# Fitting antibody loops to a DUF4224 helix

A histidine sits amid arginines on a short helix of a DUF4224 domain-containing protein from Rhodobacterales. Its ring can donate or accept hydrogen bonds and stack against other rings. Here an antibody Fv is designed against this protein, with every structure and binding effect coming from computation rather than experiment.

Target sequence: MQMTKTHNELQNLAMRERAMAVSEREWKHRLRGYGYAIKDTSEGRVLTSIRNNTELCPLPGLLA

Starting Fv: VH: EVQLQQSGPELVKPGASVKMSCKASGYTFTDDAINWVKQSHGKSLEWIGRIHPEKGKAFYNQKFKGKATLTVDKSSRTAHMELRSLTSADSALYFCVRYEYESGSIESYWGQGTTVTVSS VL: DILLTQSPAILSVSPGERVSFSCRASQSVGLNLHWYQQRTNGSPRLVIKYVDELDSGIPSRFSGSGSGTDFTLSINSVESEDIADYYCQQDGSEVITFGGGTKLEIK

Backbone model:
Amino acid sequence: MQMTKTHNELQNLAMRERAMAVSEREWKHRLRGYGYAIKDTSEGRVLTSIRNNTELCPLPGLLA
Amino acid sequence: EVQLQQSGPELVKPGASVKMSCKASGYTFTDDAINWVKQSHGKSLEWIGRIHPEKGKAFYNQKFKGKATLTVDKSSRTAHMELRSLTSADSALYFCVRYEYESGSIESYWGQGTTVTVSS
Amino acid sequence: DILLTQSPAILSVSPGERVSFSCRASQSVGLNLHWYQQRTNGSPRLVIKYVDELDSGIPSRFSGSGSGTDFTLSINSVESEDIADYYCQQDGSEVITFGGGTKLEIK
Repeated sequence: MQMTKTHNELQNLAMRERAMAVSEREWKHRLRGYGYAIKDTSEGRVLTSIRNNTELCPLPGLLA
Repeated sequence: EVQLQQSGPELVKPGASVKMSCKASGYTFTDDAINWVKQSHGKSLEWIGRIHPEKGKAFYNQKFKGKATLTVDKSSRTAHMELRSLTSADSALYFCVRYEYESGSIESYWGQGTTVTVSS
Repeated sequence: DILLTQSPAILSVSPGERVSFSCRASQSVGLNLHWYQQRTNGSPRLVIKYVDELDSGIPSRFSGSGSGTDFTLSINSVESEDIADYYCQQDGSEVITFGGGTKLEIK
């Protein structure tokens, strides 16, 4: 059981799931299964926790 | 409105191959993968794999590698599954499934199933 | 592969009774645990998604709960139209897996 993940681990997970997804909608679905969502901010995309709506890490701007 | 129409029942001999189809309508075919599921004995469900329609790239459950081959024809919005080297263990109901991911949620759309019966 | 174990194999209850279906995963699936209903001669139909979210058109007597590896589908007052097989399914890994199913019968 993993209790805490680093920014690097979270970014790698998000990128891996994006590569397996056909679309952004599928990507968001896959991330929801981990308890995560994506928010768009003026500074770029961030991964957030659905449970408490907190920002977990920035996401690379090259994710499409 | 979304429909996955599968080809009709197949009665085949051991050792042969069979190719079944799943024709999609009511949505943009390249938006979502087509998944295939085997239902044995009217009960056990096993995911076979999925195929991404845009590039035709398939991902397989390791249990079905060498048994199943997934392809798509984008012009006819049809996915195909071929099963080779058939045995009685391959007799089952086979579904195609589209999972739709709207607003971070999921919906599923299932075909009616194709029955494959392998008999000598 | 993540093994999903459903219990019991058969639930036999009277109309109006509460019933619960169990699904246990061999490792965590997070929130990617869904429940399907399959009536005789029908295709599977999504009932509960993401552990506890009711799919559109599903009666409110259906509910889901659980987390990690232990999940429950409940019907708080069973009706005759609920006679079906019920399956849990996970898509929290690259390989999608289903439970072995639980048959609901009405006495």

The histidine is H29, in a helical stretch running from R25 to Y34, with V22 and G35 in the flanking loops. Antibody residues are marked heavy or light and numbered sequentially along each chain; unmarked residues belong to the target. Each variant is compared with the parent sequence, the best design so far. The starting Fv has no reliable predicted placement on the target.

## Heavy H52F, heavy G104H and light N32D

With heavy H52F (CDR-H2), heavy G104H (CDR-H3) and light N32D (CDR-L1), the variant is inferior by the score. Neither it nor the parent sequence docks convincingly, so contacts cannot explain the decline.

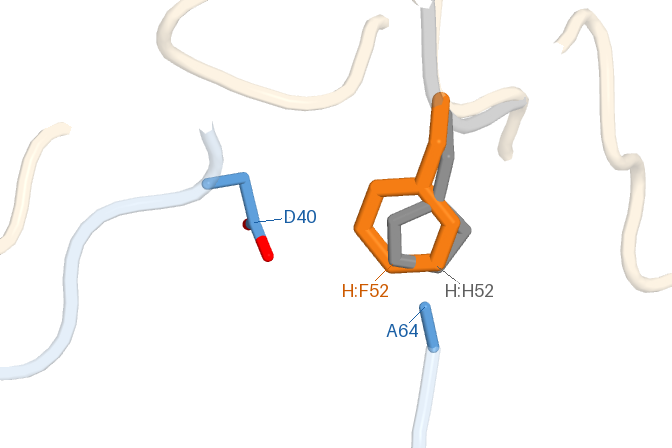
Heavy H52F with target D40 and A64, the old binder laid onto the new pose; in close-ups, old side chains are gray, new ones orange and target residues blue. Here and below, any dashes link polar atoms that lie close in one sampled model; the discussion ignores those that don't recur across predictions.

## Light E53Q and E94R

Light E53Q (CDR-L2) and E94R (CDR-L3) leave the score about level. Removing two negative charges and adding a positive one yields no dependable pose, and the parent sequence stays.

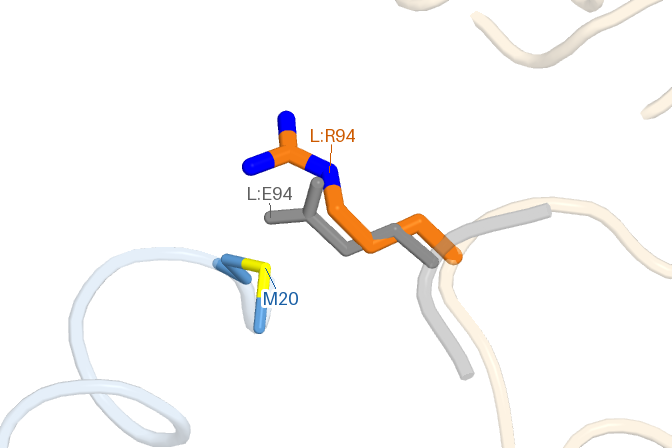
Light E94R with target M20.

## Heavy R50N and H52Q

Heavy R50N and H52Q make an inferior variant. Both put neutral amides in CDR-H2, and the antibody's placement remains uncertain.

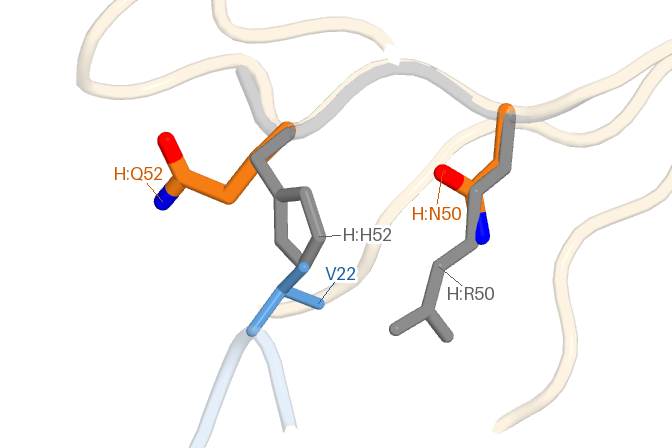
Heavy R50N and H52Q with target V22, the old binder laid onto the new pose.

## Heavy T30M and D32M

The heavy T30M and D32M variant is inferior by the score. Flexible, nonpolar methionines displace polar groups in CDR-H1, without a trustworthy interface to interpret.

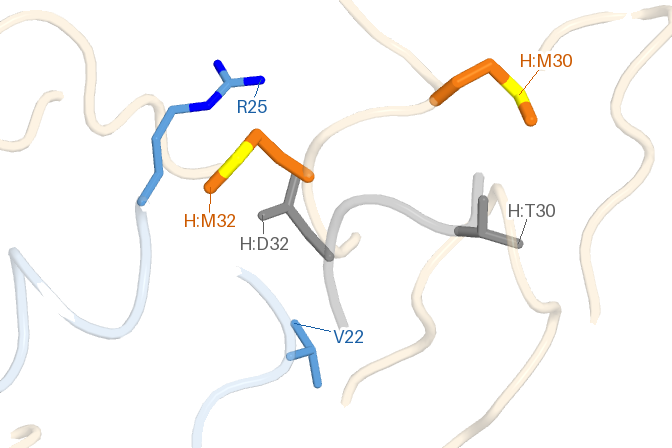
Heavy T30M and D32M with target V22 and R25.

## Heavy H52M, light L31Y and light H34Y

Combining heavy H52M with light L31Y and H34Y gives a roughly equivalent score. The added CDR-L1 tyrosines offer broad rings, but the pose stays unresolved and the replacements are dropped.

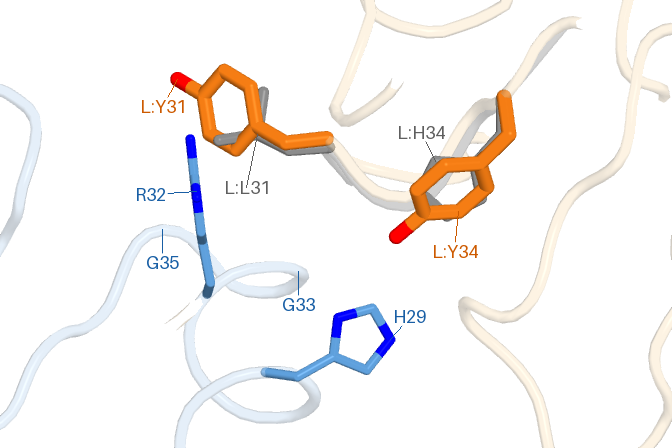
Light L31Y and H34Y with target H29, R32, G33 and G35.

## Heavy H52N, heavy Y101L and light G92N

Heavy H52N, heavy Y101L and light G92N together prove inferior. CDR-H3 loses an aromatic ring, though without a credible pose no single replacement can be blamed.

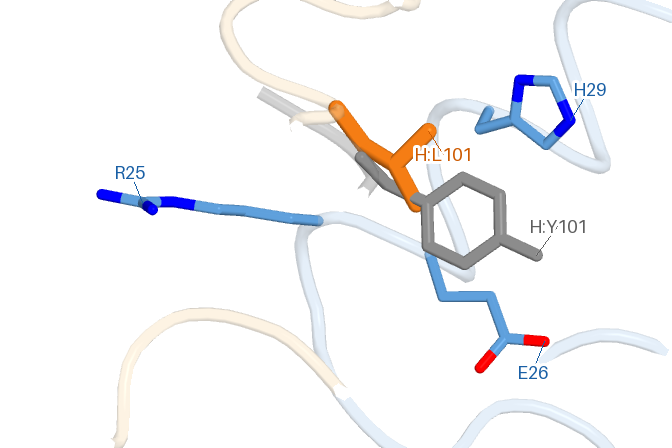
Heavy Y101L with target R25, E26 and H29.

## Heavy R50M and I106D

For heavy R50M and I106D, the score is inferior. CDR-H2 loses a positive charge and CDR-H3 gains a negative one. That might seem to suit an arginine-rich helix, yet no reliable pose emerges.

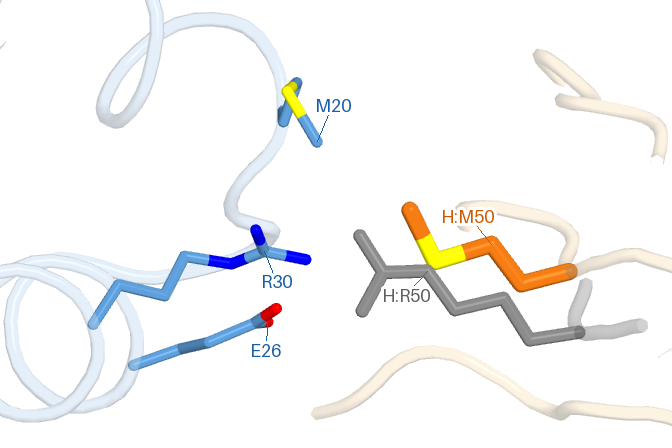
Heavy R50M with target M20, E26 and R30.

## Heavy Y101F, heavy S105D and light N32F

With heavy Y101F, heavy S105D and light N32F, the variant is superior by the score and becomes the parent sequence. A defined interface now appears. Heavy F101 lies against R25, E26 and H29 and makes a backbone hydrogen bond with R25. Heavy D105 forms a salt bridge with R32, while light F32 covers R30, G33 and Y34.

Flat rings plausibly suit this surface: long charged side chains have nonpolar stems, and glycine leaves room for a close approach. The three replacements arrive together, so their shares are unknown.

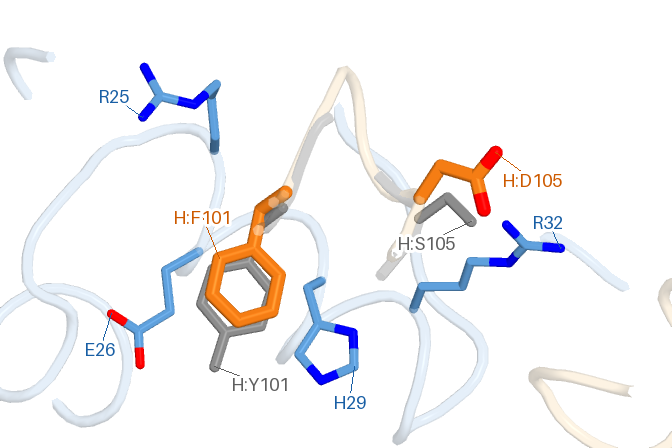
Heavy Y101F and S105D with target R25, E26, H29 and R32.

## Heavy D31E and light F32M

Heavy D31E with light F32M is inferior, and the pose becomes unreliable again. Heavy D31 only grazes R25 in the parent sequence, whereas light F32 rests on R30, G33 and Y34. Exchanging that rigid ring for a flexible chain is the likelier cause, though it is not isolated.

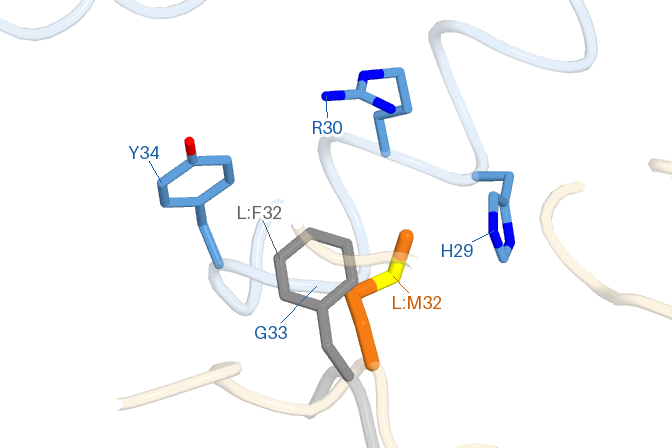
Light F32M with target H29, R30, G33 and Y34.

## Heavy S103D and light Y50M

The variant carrying heavy S103D and light Y50M is inferior by the score. Heavy position 103 has no persistent contact either way. In CDR-L2, methionine keeps tyrosine's packing against H29 and R32 but loses its hydrogen bond to H29. That loss may outweigh a new heavy R50 salt bridge with E26 and a heavy G104 backbone hydrogen bond to H29.

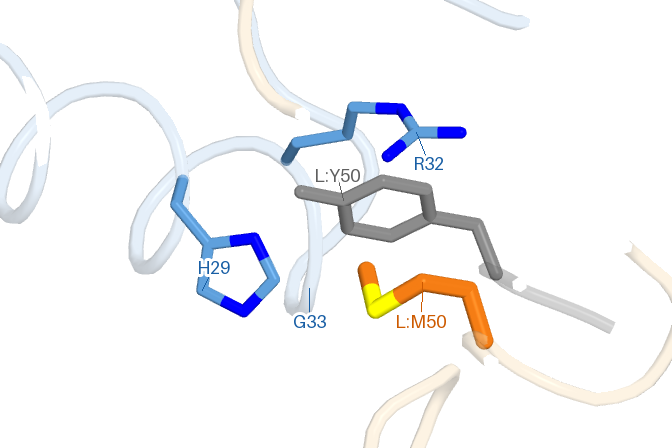
Light Y50M with target H29, R32 and G33.

## Heavy H52Y and light G92F

Heavy H52Y and light G92F are far superior by the score, and both carry forward. Where histidine packs only on V22, heavy Y52 also lies against E26 and hydrogen bonds to it. Light F92 retains glycine's backbone hydrogen bond to R30 and adds packing against Y34.

Elsewhere, heavy D31 gains a backbone hydrogen bond to R25, and heavy I106 leaves H29. The larger rings probably help by extending coverage at both ends of the site.

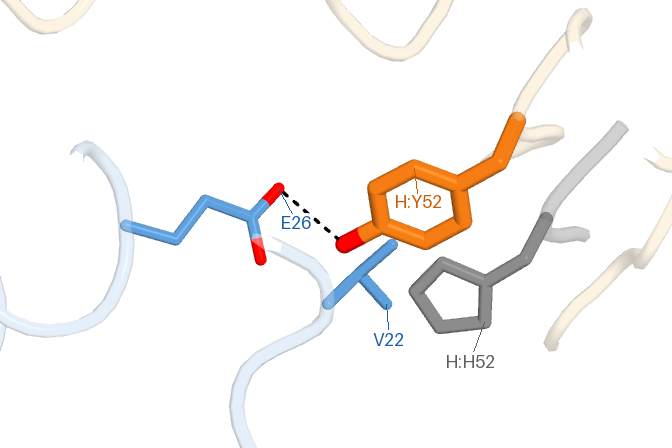
Heavy H52Y with target V22 and E26.

## Heavy Y52W and light F32D

Pairing heavy Y52W with light F32D gives a far inferior variant. Tryptophan keeps V22 but loses tyrosine's packing and hydrogen bond with E26. Aspartate gives up the ring's cover of R30, G33 and Y34, merely brushing H29 and G33.

Light D91 and F92 also lose their backbone hydrogen bonds to R30. Heavy R50 gains a salt bridge with E26 but approaches the like-charged R30. Although light F92 now reaches G33, both ends of the interface appear disrupted.

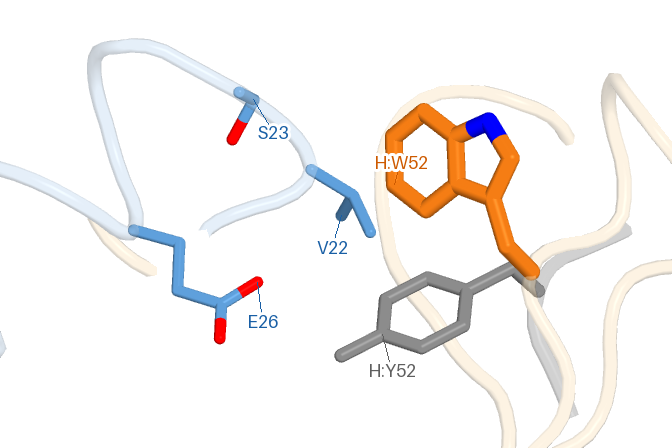
Heavy Y52W with target V22, S23 and E26.

## Heavy F101A and light F92R

By the score, heavy F101A with light F92R is far inferior. Alanine still meets R25 and H29 but loses the E26 packing and the backbone hydrogen bond to R25. Light R92 preserves the contacts with R30 and Y34, while adding positive charge to an already basic neighborhood.

Heavy D31 trades its backbone hydrogen bond with R25 for a salt bridge, and heavy I106 returns to H29. Neither evidently compensates.

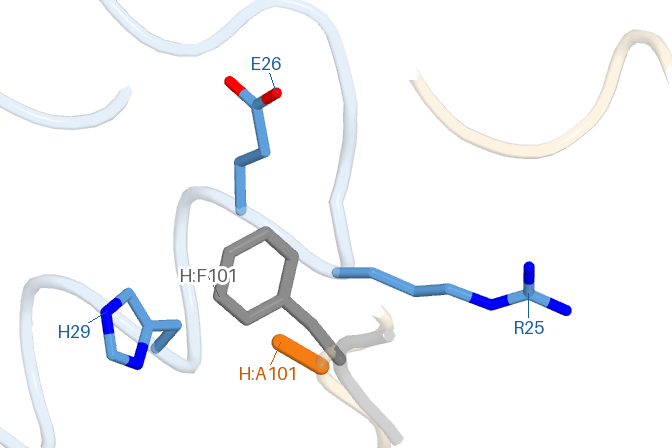
Heavy F101A with target R25, E26 and H29.

## Heavy F101N and light Y50Q

Heavy F101N and light Y50Q produce a far inferior variant with no dependable pose. Both original rings lie against H29, and light Y50 also hydrogen bonds to it. Amides can form such bonds, but presumably lack the broad surface needed here.

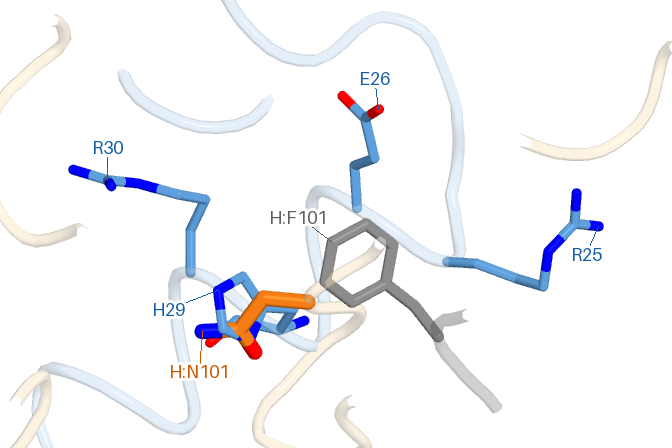
Heavy F101N with target R25, E26, H29 and R30, the variant laid onto the earlier design's pose.

## Heavy D105S and light Y50V

With heavy D105S and light Y50V, the score is far inferior. Heavy D105 by now only skims R32, and serine's contacts are similarly faint. Valine retains R32 but loses both packing and hydrogen bonding with H29, suggesting that it is too short. Heavy Y52 also stops packing on E26, and heavy G104 loses a backbone hydrogen bond to R32.

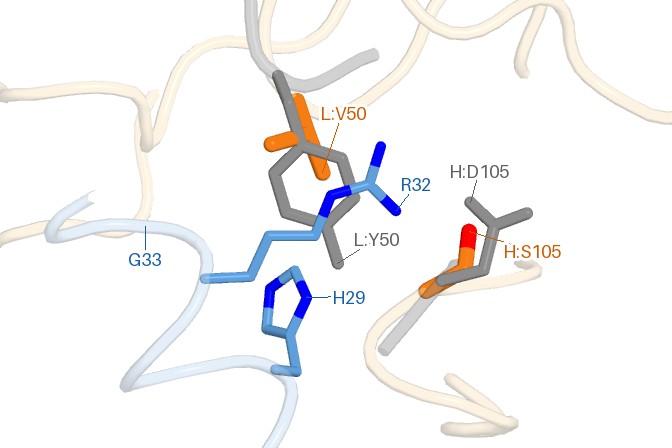
Light Y50V and heavy D105S with target H29, R32 and G33.

## Light F32L and D91T

The light F32L and D91T variant is far inferior. Leucine keeps G33 but loses R30 and Y34, so hydrophobicity alone seems insufficient. In CDR-L3, threonine gives up aspartate's hydrogen bond to H29 and the backbone hydrogen bond to R30, scarcely reaching either. Heavy Y52 again loses its E26 packing.

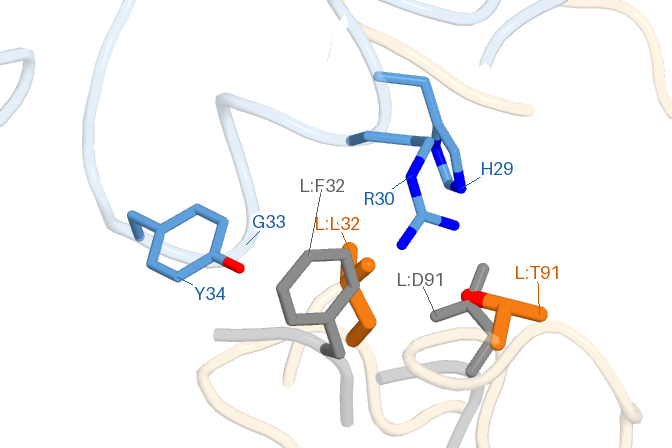
Light F32L and D91T with target H29, R30, G33 and Y34.

## Heavy D31N and light Y50N

Heavy D31N plus light Y50N is far inferior by the score. Heavy N31 loses the backbone hydrogen bond to R25. Light N50 hardly reaches H29 or R32, forfeiting tyrosine's packing and hydrogen bond. The heavy Y52 packing on E26 and heavy G104 bond to R32 also disappear, suggesting a wider loosening.

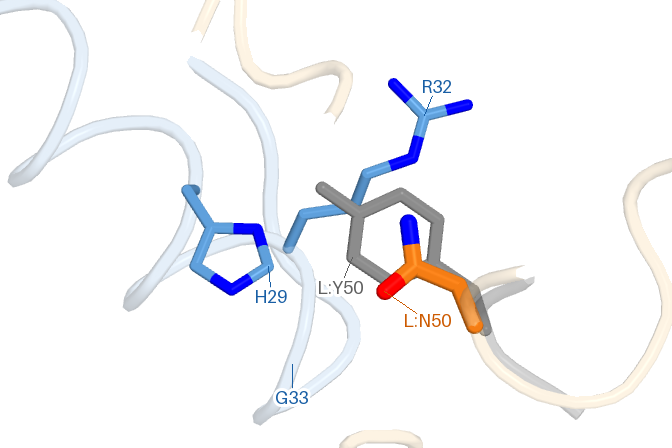
Light Y50N with target H29, R32 and G33.

## Heavy S103D and light G30A

With heavy S103D and light G30A, the variant is superior and is kept. Heavy position 103 still has no lasting contact. Light A30 brushes Y34 as well as G33, and light Y50 gains packing against G33. These small changes do not clearly explain the improvement. Alanine may stiffen CDR-L1, or aspartate may complement the helix's positive charge from a distance.

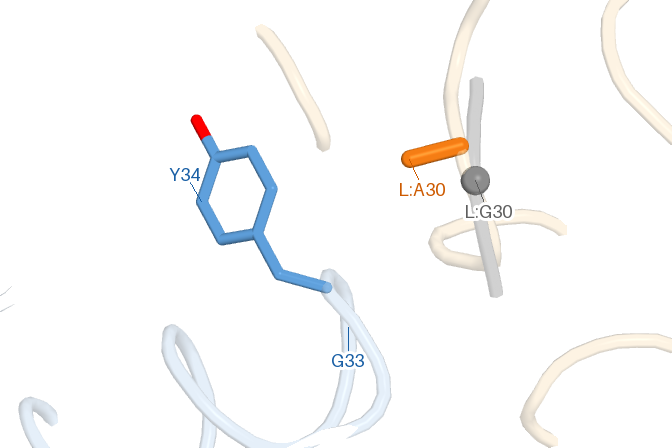
Light G30A with target G33 and Y34.

## The resulting design

This last variant is the best overall, far superior to the start by the score, with a confidently predicted interface. It carries heavy H52Y, Y101F, S103D and S105D, and light G30A, N32F and G92F.

Final Fv: VH: EVQLQQSGPELVKPGASVKMSCKASGYTFTDDAINWVKQSHGKSLEWIGRIYPEKGKAFYNQKFKGKATLTVDKSSRTAHMELRSLTSADSALYFCVRYEFEDGDIESYWGQGTTVTVSS VL: DILLTQSPAILSVSPGERVSFSCRASQSVALFLHWYQQRTNGSPRLVIKYVDELDSGIPSRFSGSGSGTDFTLSINSVESEDIADYYCQQDFSEVITFGGGTKLEIK

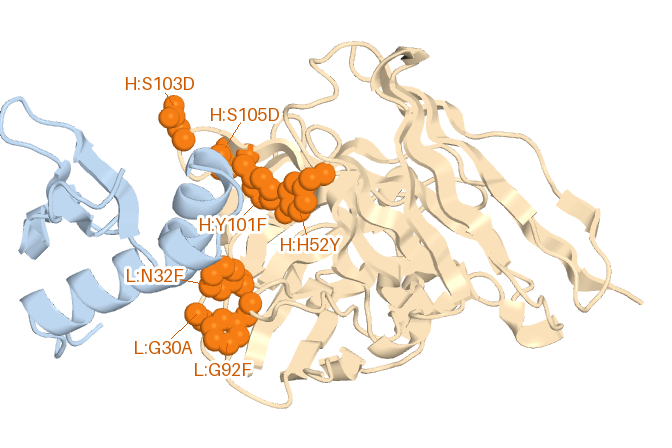
The final complex, with the target pale blue, the binder pale orange and side chains that differ from the start as orange spheres.

## What this target wants from a binder

The predictions favor aromatic rings along the helix. Heavy F101 covers R25, E26 and H29, light F32 covers R30, G33 and Y34, and light F92 adds packing on Y34. Tyrosine suits positions where packing and hydrogen bonding coincide: heavy Y52 at V22 and E26, and light Y50 at H29, R32 and G33.

Acidic residues supply polar anchors. Light D91 hydrogen bonds to H29, while heavy D32 and light E53 form salt bridges with R25 and R32, respectively. Hydrogen bonds involving backbone join heavy D31 to R25, light D91 and F92 to R30, and light L31 to G33.

The predictions disfavor exchanging these rings for small, flexible or charged side chains, enlarging heavy Y52 to tryptophan, or replacing light D91 with threonine. Because every variant combines replacements, each preference remains an inference. The favored pattern is close aromatic packing around H29 and toward Y34, bordered by acids that meet the target's arginines.